Side-chain substitutions in a nanobody against a Mycoplasmatota nucleotidyltransferase

The target is a nucleotidyltransferase family protein from Mycoplasmatota, possibly a single domain of it.

Target sequence: MEEYNENLKKEANIFYNPLLKSILNPYGKVIITGSYALDLMTWRDLDIFLEVENIKQSDIYDISCRIFKAYKPIWFETKDTFLDESGCPKGYFIGFESKIINNKLWNVDIWFTSNEYIENHLTYIEHLKKKITPKNKQLILMLKRLLIKEGYYGSQIFSVDIYQSVLEDQVSTLEEFKQWLLNHRNINI

Starting nanobody, numbered sequentially like the target: QVQLVETGGGLVQAGGSLRLSCAASGSIFRVDAIGWFRQAPGKEREFVATIVLGSNRTYYADSVKGRFTISRDNGKNMVYLQMHSLKPEDTAIYYCAAGEDTFSTKAEEWDYWGQGTQVTVSS

Predicted complex (target, then binder):
């Protein structure tokens, strides 16, 4: 599991740098976050924050055009998330999937949002990093792959649920994780 | 290591509907996509549809868009192909396939294959 994360992180670096980095850098500070930042990658997924103050919808169109030219995505979506009540960052969103780098399909989510949101998120990420041990890392990676395989991941159960249960609430087994989901999320798997 | 078993094939009249099922078992931990191909007599295997397991995104061949839907059950290793508005040209052996390197329309890039199930659409 740990070797799998290391290989995915290497692929992510090739996918991102220099091409996507050069597309995004003119618009604000780029931060790769999520499982990449935590060394907890289990599938080809990049989560990126772009710290912006005065980004406009026309900038999103320009970035989108550059992504289409460079990455030739097979799936693409953009959203205005200022009124979204789902708990996602407020601002703009670009999501895309591309095989252009080494014929492997990468999913990329880019959130264009405020400094305040990003700083709070980075504080949380650093908090989680301090709690990761070799043992609980293996459990987290196992749980993520299992939930992806069984279809729960990304629809009912998210990375944050796994991180909070294992790193904050000291869940140490699959059975404890199932009980945690029932108690804290009312999800029965 | 990975076993795929298709069910649900049969004879159906044009305009009709059919649902195919694919049961996946074995060492599927590294499988990143499950999909369907079909092969009509005298033709090459043709991509039909896939679901990418990480993102849950679905992709379809142009010939079946709007008529076929791929889906899966949570907590089960089952993938379904719901087929509507069937045409005689949909007649084929339908194969379930699984891949470790995700989506491709090329059959040779998929790692595991089922035995196939016959779908016959009468005019």
């Amino acid at each position: 599991m740990e070797e799998y994360n290391e290989n995915l992180k290497k692929e992510a670096n090739i996918f991102y740098n220099p091409l996507l980095k050069s597309i995004l850098n003119p618009y604000g500070k780029v931060i790769i976050t999520g499982s990449y930042a935590l060394d907890l990658m289990t599938w080809r997924d990049l989560d990126i924050f772009l710290e912006v103050e005065n980004i406009k919808q026309s900038d999103i169109y320009d970035i989108s055009c550059r992504i289409f030219k460079a990455y030739k995505p097979i799936w693409f979506e953009t959203k205005d998330t200022f009124l979204d009540e789902s708990g996602c960052p407020k601002g703009y969103f670009i999501g895309f999937e591309s095989k252009i780098i080494n014929n492997k399909l990468w999913n990329v989510d880019i959130w264009f949002t405020s400094n305040e949101y990003i700083e709070n998120h980075l504080t949380y990420i650093e908090h989680l990093k301090k709690k990761i041990t070799p043992k609980n890392k293996q459990l987290i990676l196992m749980l993520k792959r299992l939930l992806i395989k069984e279809g729960y991941y990304g629809s009912q159960i998210f990375s944050v649920d796994i991180y909070q249960s294992v790193l904050e609430d000291q869940v140490s087994t699959l059975e404890e994780f199932k009980q945690w989901l029932l108690n804290h999320r009312n999800i029965n798997i | 290591q990975v076993q795929l078993v298709e069910t649900g094939g049969g004879l159906v009249q044009a305009g009709g509907s059919l649902r195919l099922s694919c049961a996946a078992s074995g060492s599927i931990f590294r499988v990143d996509a499950i999909g369907w191909f079909r092969q009509a007599p005298g033709k090459e295997r043709e991509f039909v549809a896939t679901i990418v397991l990480g993102s849950n995104r679905t992709y379809y061949a142009d010939s079946v868009k709007g008529r076929f839907t791929i889906s899966r059950d949570n907590g089960k290793n089952m993938v379904y192909l719901q087929m509507h508005s069937l045409k005689p040209e949909d007649t084929a052996i339908y194969y379930c396939a699984a891949g470790e390197d995700t989506f491709s329309t090329k059959a040779e890039e998929w790692d595991y294959w089922g035995q196939g199930t016959q779908v016959t659409v009468s005019s």

All structures and outcomes here are computed predictions, and none comes from a laboratory measurement.

The first variant, Ser55→Glu + Arg57→Asp in CDR2 of the nanobody, is predicted to diminish binding sharply. In the starting design, Ser55 rests against target Trp43 and hydrogen-bonds to target Glu97. Arg57 lies along target Trp75, forms a salt bridge with Glu97 and hydrogen-bonds to target Asn107. The variant has no reliable pose, but it probably suffers from placing two carboxylates beside the acidic Glu97. The starting design remains the running best.

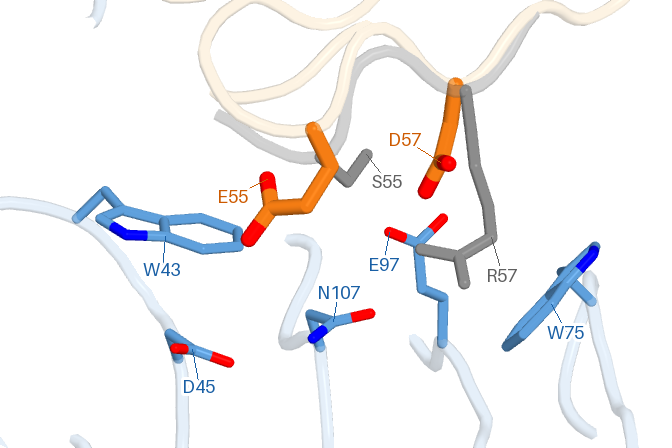
Ser55→Glu + Arg57→Asp laid onto the earlier pose near target Trp43, Trp75 and Glu97, with old side chains gray, new ones orange and target residues blue. In every panel, a dashed line is a polar contact in that particular model; the text counts only contacts that most of the models share.

Ser55→Gly, made alone, also underperforms in silico by a wide margin. The model cannot place this variant with confidence. Glycine introduces no charge, so the likely costs are the lost hydroxyl bond to target Glu97, the lost contact with Trp43 and a more flexible loop.

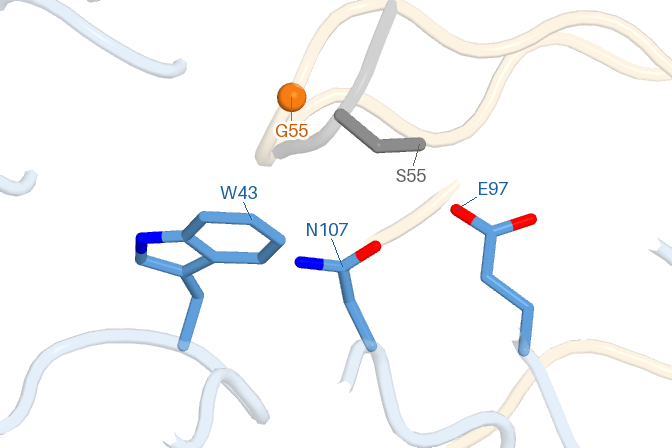
Ser55→Gly with target Trp43, Glu97 and Asn107.

With Ser55→Asp, the nanobody is expected to be a much weaker binder. Again no dependable pose emerges. Aspartate is fairly small and polar, but it cannot normally donate a hydrogen bond as serine does, and its charge would repel target Glu97. Taken with the glycine result, this suggests that the site needs the hydroxyl itself.

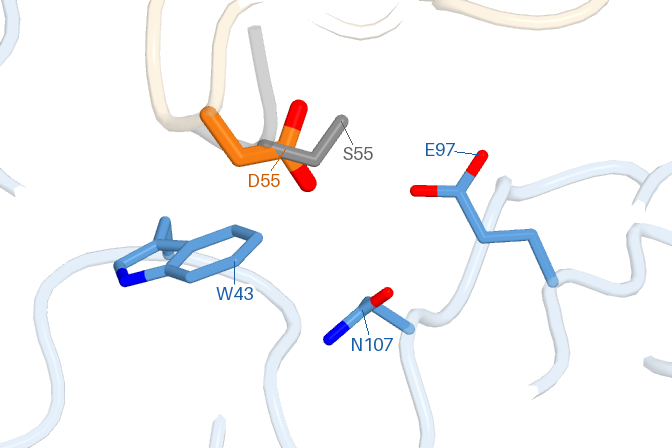
Ser55→Asp laid onto the earlier pose, beside target Trp43, Glu97 and Asn107.

For Tyr59→Val, further along CDR2, the predicted effect is strongly negative. The tyrosine ring lies against Ile74 and Trp75 on a target strand, while its hydroxyl bonds to target Glu97. The variant's placement is uncertain, but valine is probably too short to cover that surface and has no hydroxyl to offer.

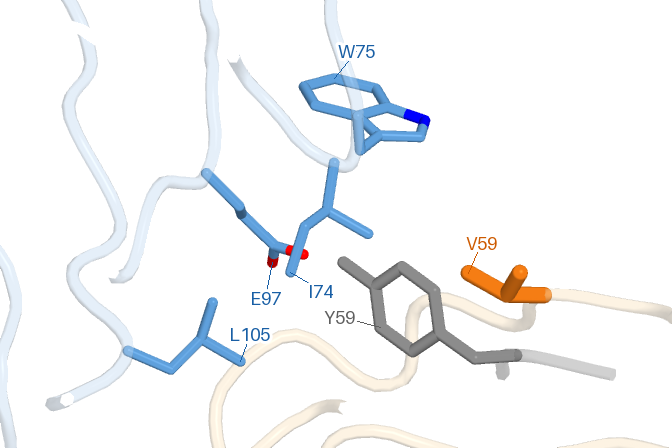
Tyr59→Val with target Ile74, Trp75, Glu97 and Leu105.

Ser55→Phe + Tyr59→Glu falls far below the running best in silico. No trustworthy pose is found. Both hydroxyls that bonded to target Glu97 are gone, one replaced by a bulky ring and the other by a like charge, so either substitution could be responsible. The starting design is still the running best.

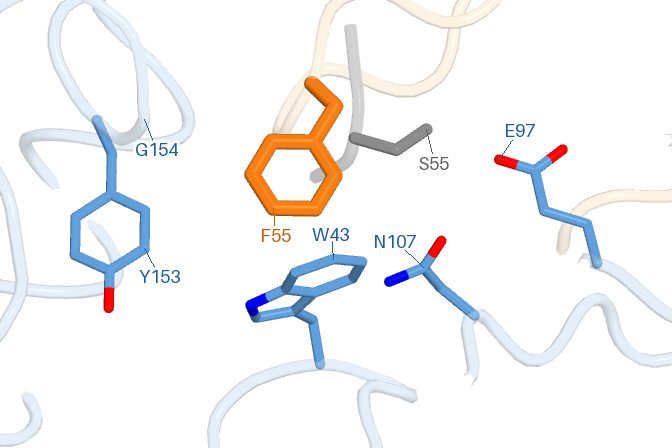
Ser55→Phe with target Trp43, Glu97, Asn107 and Tyr153.

Arg30→Met + Ser104→Phe, in CDR1 and CDR3 respectively, is predicted to boost binding. Arg30 only grazed target Tyr4 and Arg145, whereas Met30 settles against target Met1, Tyr4 and Arg145 and makes a backbone hydrogen bond to Arg145. Ser104 scarcely reached target Lys99, whereas Phe104 leans on target Asn103. Elsewhere, nanobody Phe29 gains contact with target Leu146, nanobody Tyr59 reaches target Leu105, and the backbone of nanobody Asp101 bonds to target Arg44.

A flexible, uncharged methionine plausibly suits the neighborhood of Arg145 better than another arginine does, although this variant alone cannot apportion the credit. Both substitutions are carried forward in the new running best.

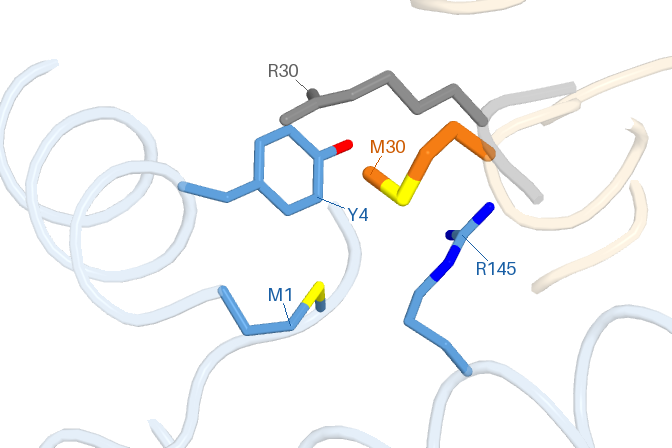
Arg30→Met with target Met1, Tyr4 and Arg145.

Met30→Ile + Asp101→Gln is expected to give a far weaker binder. The model finds no convincing pose. Isoleucine branches close to the backbone and may fit poorly where methionine extended toward target Met1 and Tyr4. In CDR3, glutamine could in principle keep the backbone bond to target Arg44, but it lacks the charge that paired Asp101 with target Arg44 and Lys104 in the starting design. The two effects cannot be separated.

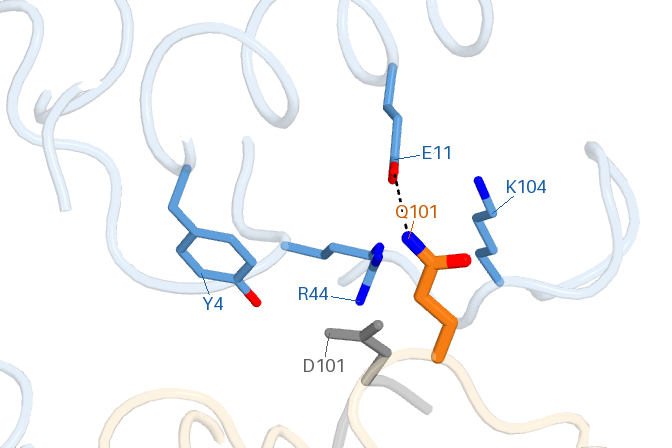
Asp101→Gln with target Tyr4, Glu11, Arg44 and Lys104.

Val52→Leu in CDR2 underperforms heavily in silico. Val52 sits against target Leu105, and the leucine variant cannot be reliably placed. Since both side chains are hydrophobic, shape is the likelier problem: the longer leucine may crowd Leu105 or displace the loop that faces target Glu97.

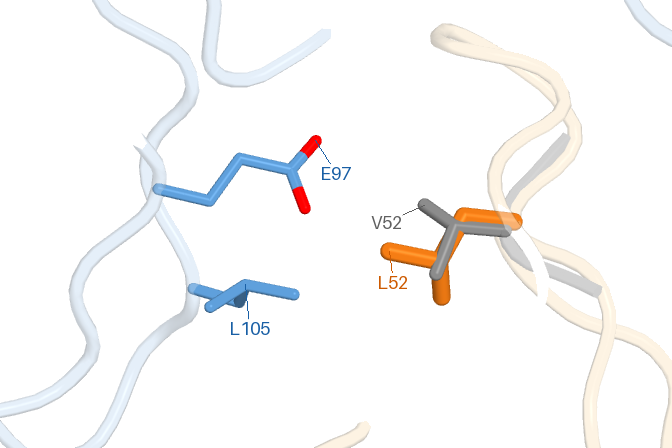
Val52→Leu with target Glu97 and Leu105.

Ile28→Leu in CDR1 leaves predicted binding essentially unchanged. Either side chain lies against Lys149 on a target helix, presumably along the hydrocarbon part of the lysine. Nanobody Met30 loses its packing against target Arg145 at no evident cost. The running best keeps Ile28.

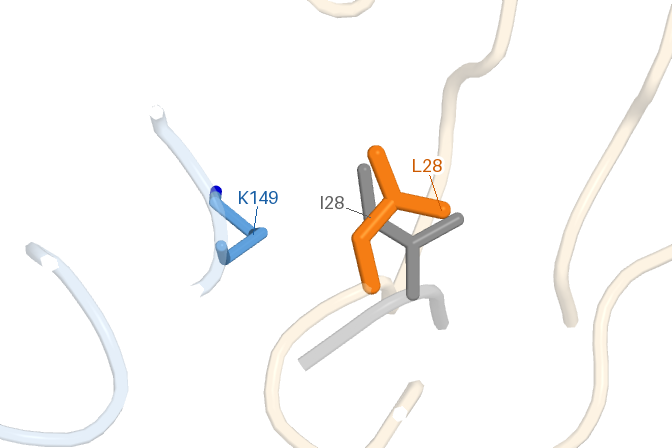
Ile28→Leu with target Lys149.

For the reversion Met30→Arg, the predicted effect is large and negative. The arginine retains contact with target Tyr4 but gives up the packing on Met1 and Arg145 and the backbone bond to Arg145. The contacts of nanobody Phe29 with target Leu146 and of nanobody Tyr59 with target Leu105 also disappear. Because Phe104 is still present, this variant isolates position 30 and shows that methionine matters to the earlier gain, perhaps because it avoids repulsion from Arg145. Met30 stays.

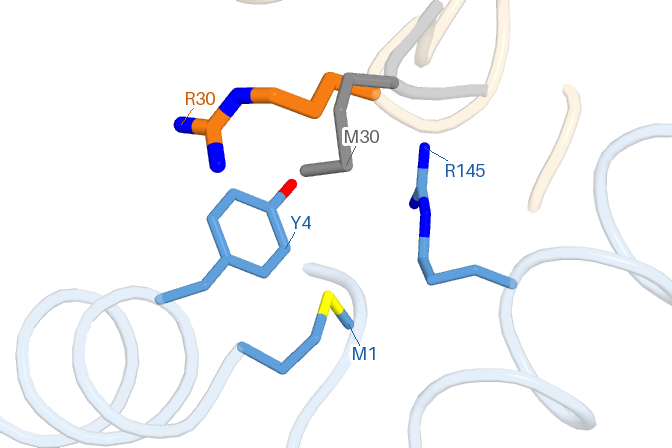
Met30→Arg with target Met1, Tyr4 and Arg145.

Ala33→Phe in CDR1 outperforms the running best in silico. Alanine made no consistent contact with the target, but the phenyl ring reaches target Leu105, which nanobody Val52 also touches. CDR3 engages further as well: Thr102 meets target Asn103, and Phe103 forms a main-chain hydrogen bond with that same residue. Met30 loses its packing against target Arg145. The ring probably fills vacant space beside a hydrophobic side chain and may help to position CDR3. Phe33 joins Met30 and Phe104 in the running best.

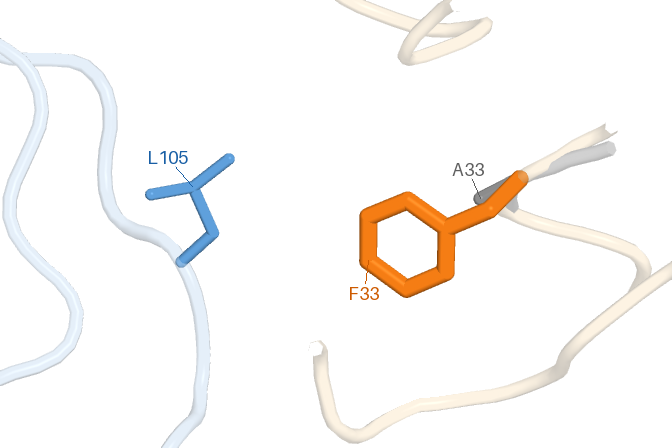
Ala33→Phe with target Leu105.

Ile28→Leu + Phe104→Ser performs about as well as the running best in silico. Leu28 again preserves the contact with target Lys149, while Ser104 has no lasting contact where the ring touched target Asn103. Nanobody Thr102 loses its contact with target Lys104, and nanobody Phe103 loses its backbone bond to target Lys99. Since Ile28→Leu was neutral alone, Phe104 appears to contribute little, at least once Phe33 is present. Neither substitution is adopted.

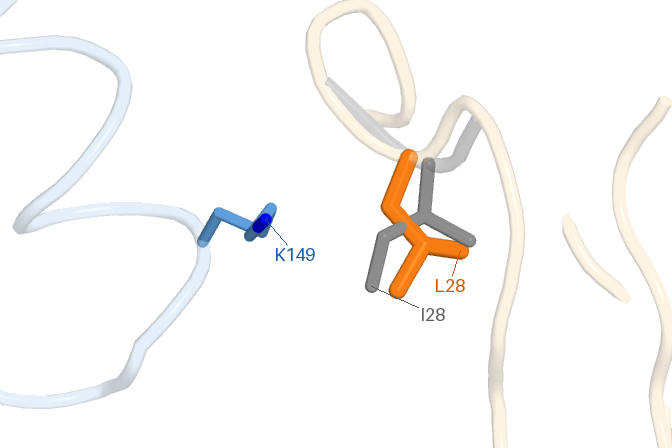
Ile28→Leu with target Lys149.

Phe103→Arg in CDR3 is predicted to diminish binding. The phenylalanine packs against target Ile74, Lys99 and Leu105, and its backbone bonds to target Lys99 and Asn103. The arginine merely rests on Asn103. Nanobody Thr102 loses its contacts with target Asn103 and Lys104, and nanobody Asp101 loses its backbone bond to target Arg44.

Some new contacts appear, joining nanobody Phe104 to target Ile74, Met30 to target Met1 and Asp32 to target Tyr4, but they evidently do not compensate. A positive charge is probably a poor match for a hydrophobic patch bordered by lysines, and Phe103 is retained.

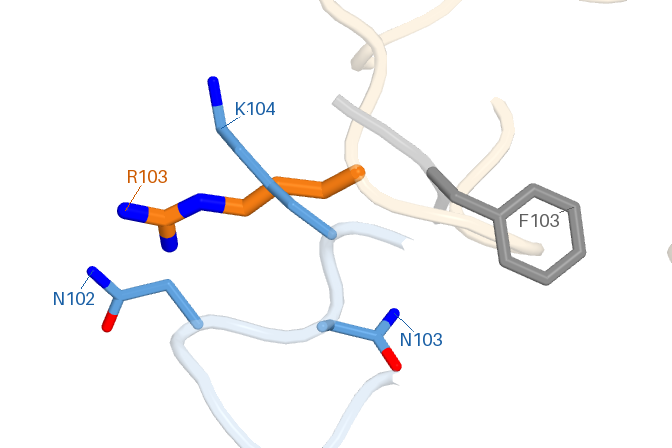
Phe103→Arg with target Asn102, Asn103 and Lys104, the old binder laid onto the new pose.

The variant Ile28→Met + Asp101→Thr is expected to be a weaker binder. Met28 keeps the contact with target Lys149. Thr101 touches target Lys104 but loses the salt bridges to Arg44 and Lys104, along with the backbone bond to Arg44. Removing the aspartate also relieves a close approach to the like-charged target Glu11, apparently without enough benefit. The contacts point to position 101 as the main cost, though neither substitution is tested alone. The running best is unchanged.

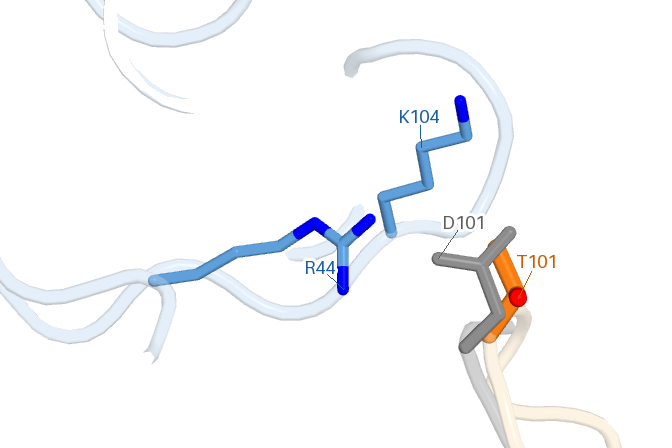
Asp101→Thr with target Arg44 and Lys104.

Val52→Ala + Gly54→Ala in CDR2 underperforms in silico. Ala52 no longer reaches target Leu105. Gly54 only brushed target Trp43, Ile148 and Tyr153, whereas Ala54 packs against Trp43 and Ile148, and nanobody Met30 regains its packing on target Arg145. However, Ser55 loses its hydrogen bond to target Glu97, and Tyr59 comes away from target Ile74 and Trp75. Either substitution may have shifted the loop, trading established interactions for less useful ones, and neither is kept.

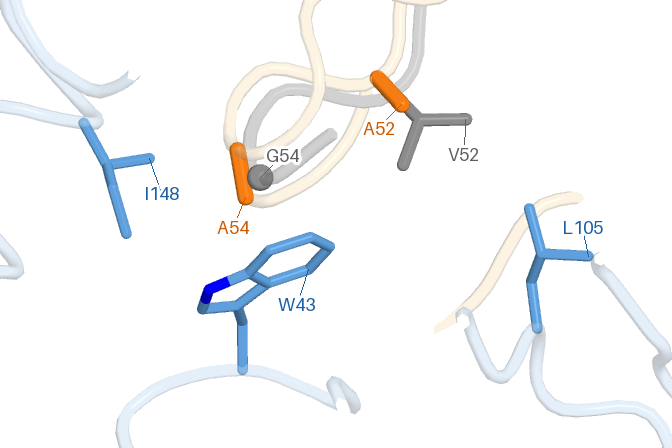
Val52→Ala + Gly54→Ala with target Trp43, Leu105 and Ile148.

The best design overall carries Arg30→Met + Ala33→Phe + Ser104→Phe. It greatly outperforms the starting nanobody in silico, and its interface is modelled with confidence.

Final sequence: QVQLVETGGGLVQAGGSLRLSCAASGSIFMVDFIGWFRQAPGKEREFVATIVLGSNRTYYADSVKGRFTISRDNGKNMVYLQMHSLKPEDTAIYYCAAGEDTFFTKAEEWDYWGQGTQVTVSS

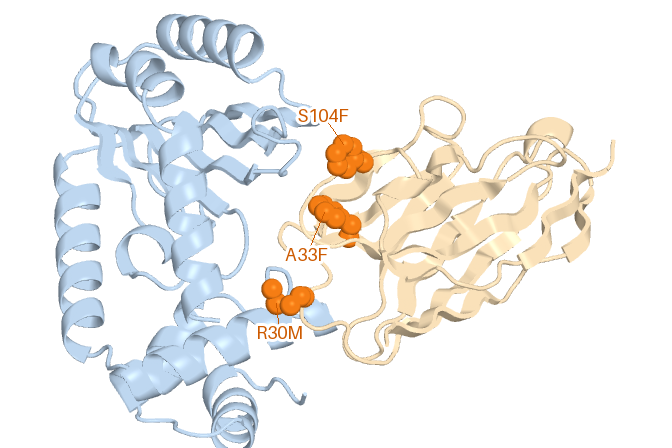
The final complex, with the target pale blue, the nanobody pale orange and the side chains that differ from the start as orange spheres.

For this target, the predictions favor a CDR2 that surrounds target Glu97 with hydrogen-bond donors: a small hydroxyl at nanobody position 55, arginine at 57 and tyrosine at 59, the last two also covering target Trp75. They favor hydrophobic side chains around target Leu105, with phenylalanine at nanobody positions 33 and 103 and valine at 52. Near target Tyr4 and Arg145, methionine is preferred at position 30, and the basic target residues Arg44 and Lys104 appear best served by aspartate at 101.

Nanobody Phe29 and Asp32 also engage target Arg145, and framework residues Arg72, Asn74 and Gly75 meet the target between Ile148 and Gln156, although their importance is untested. Position 28 accepts isoleucine or leucine, and position 104 seems tolerant. The predictions argue against acidic side chains facing target Glu97, loss of the hydroxyl at 55 or the tyrosine at 59, arginine at 30 or 103, and a change of size at 52.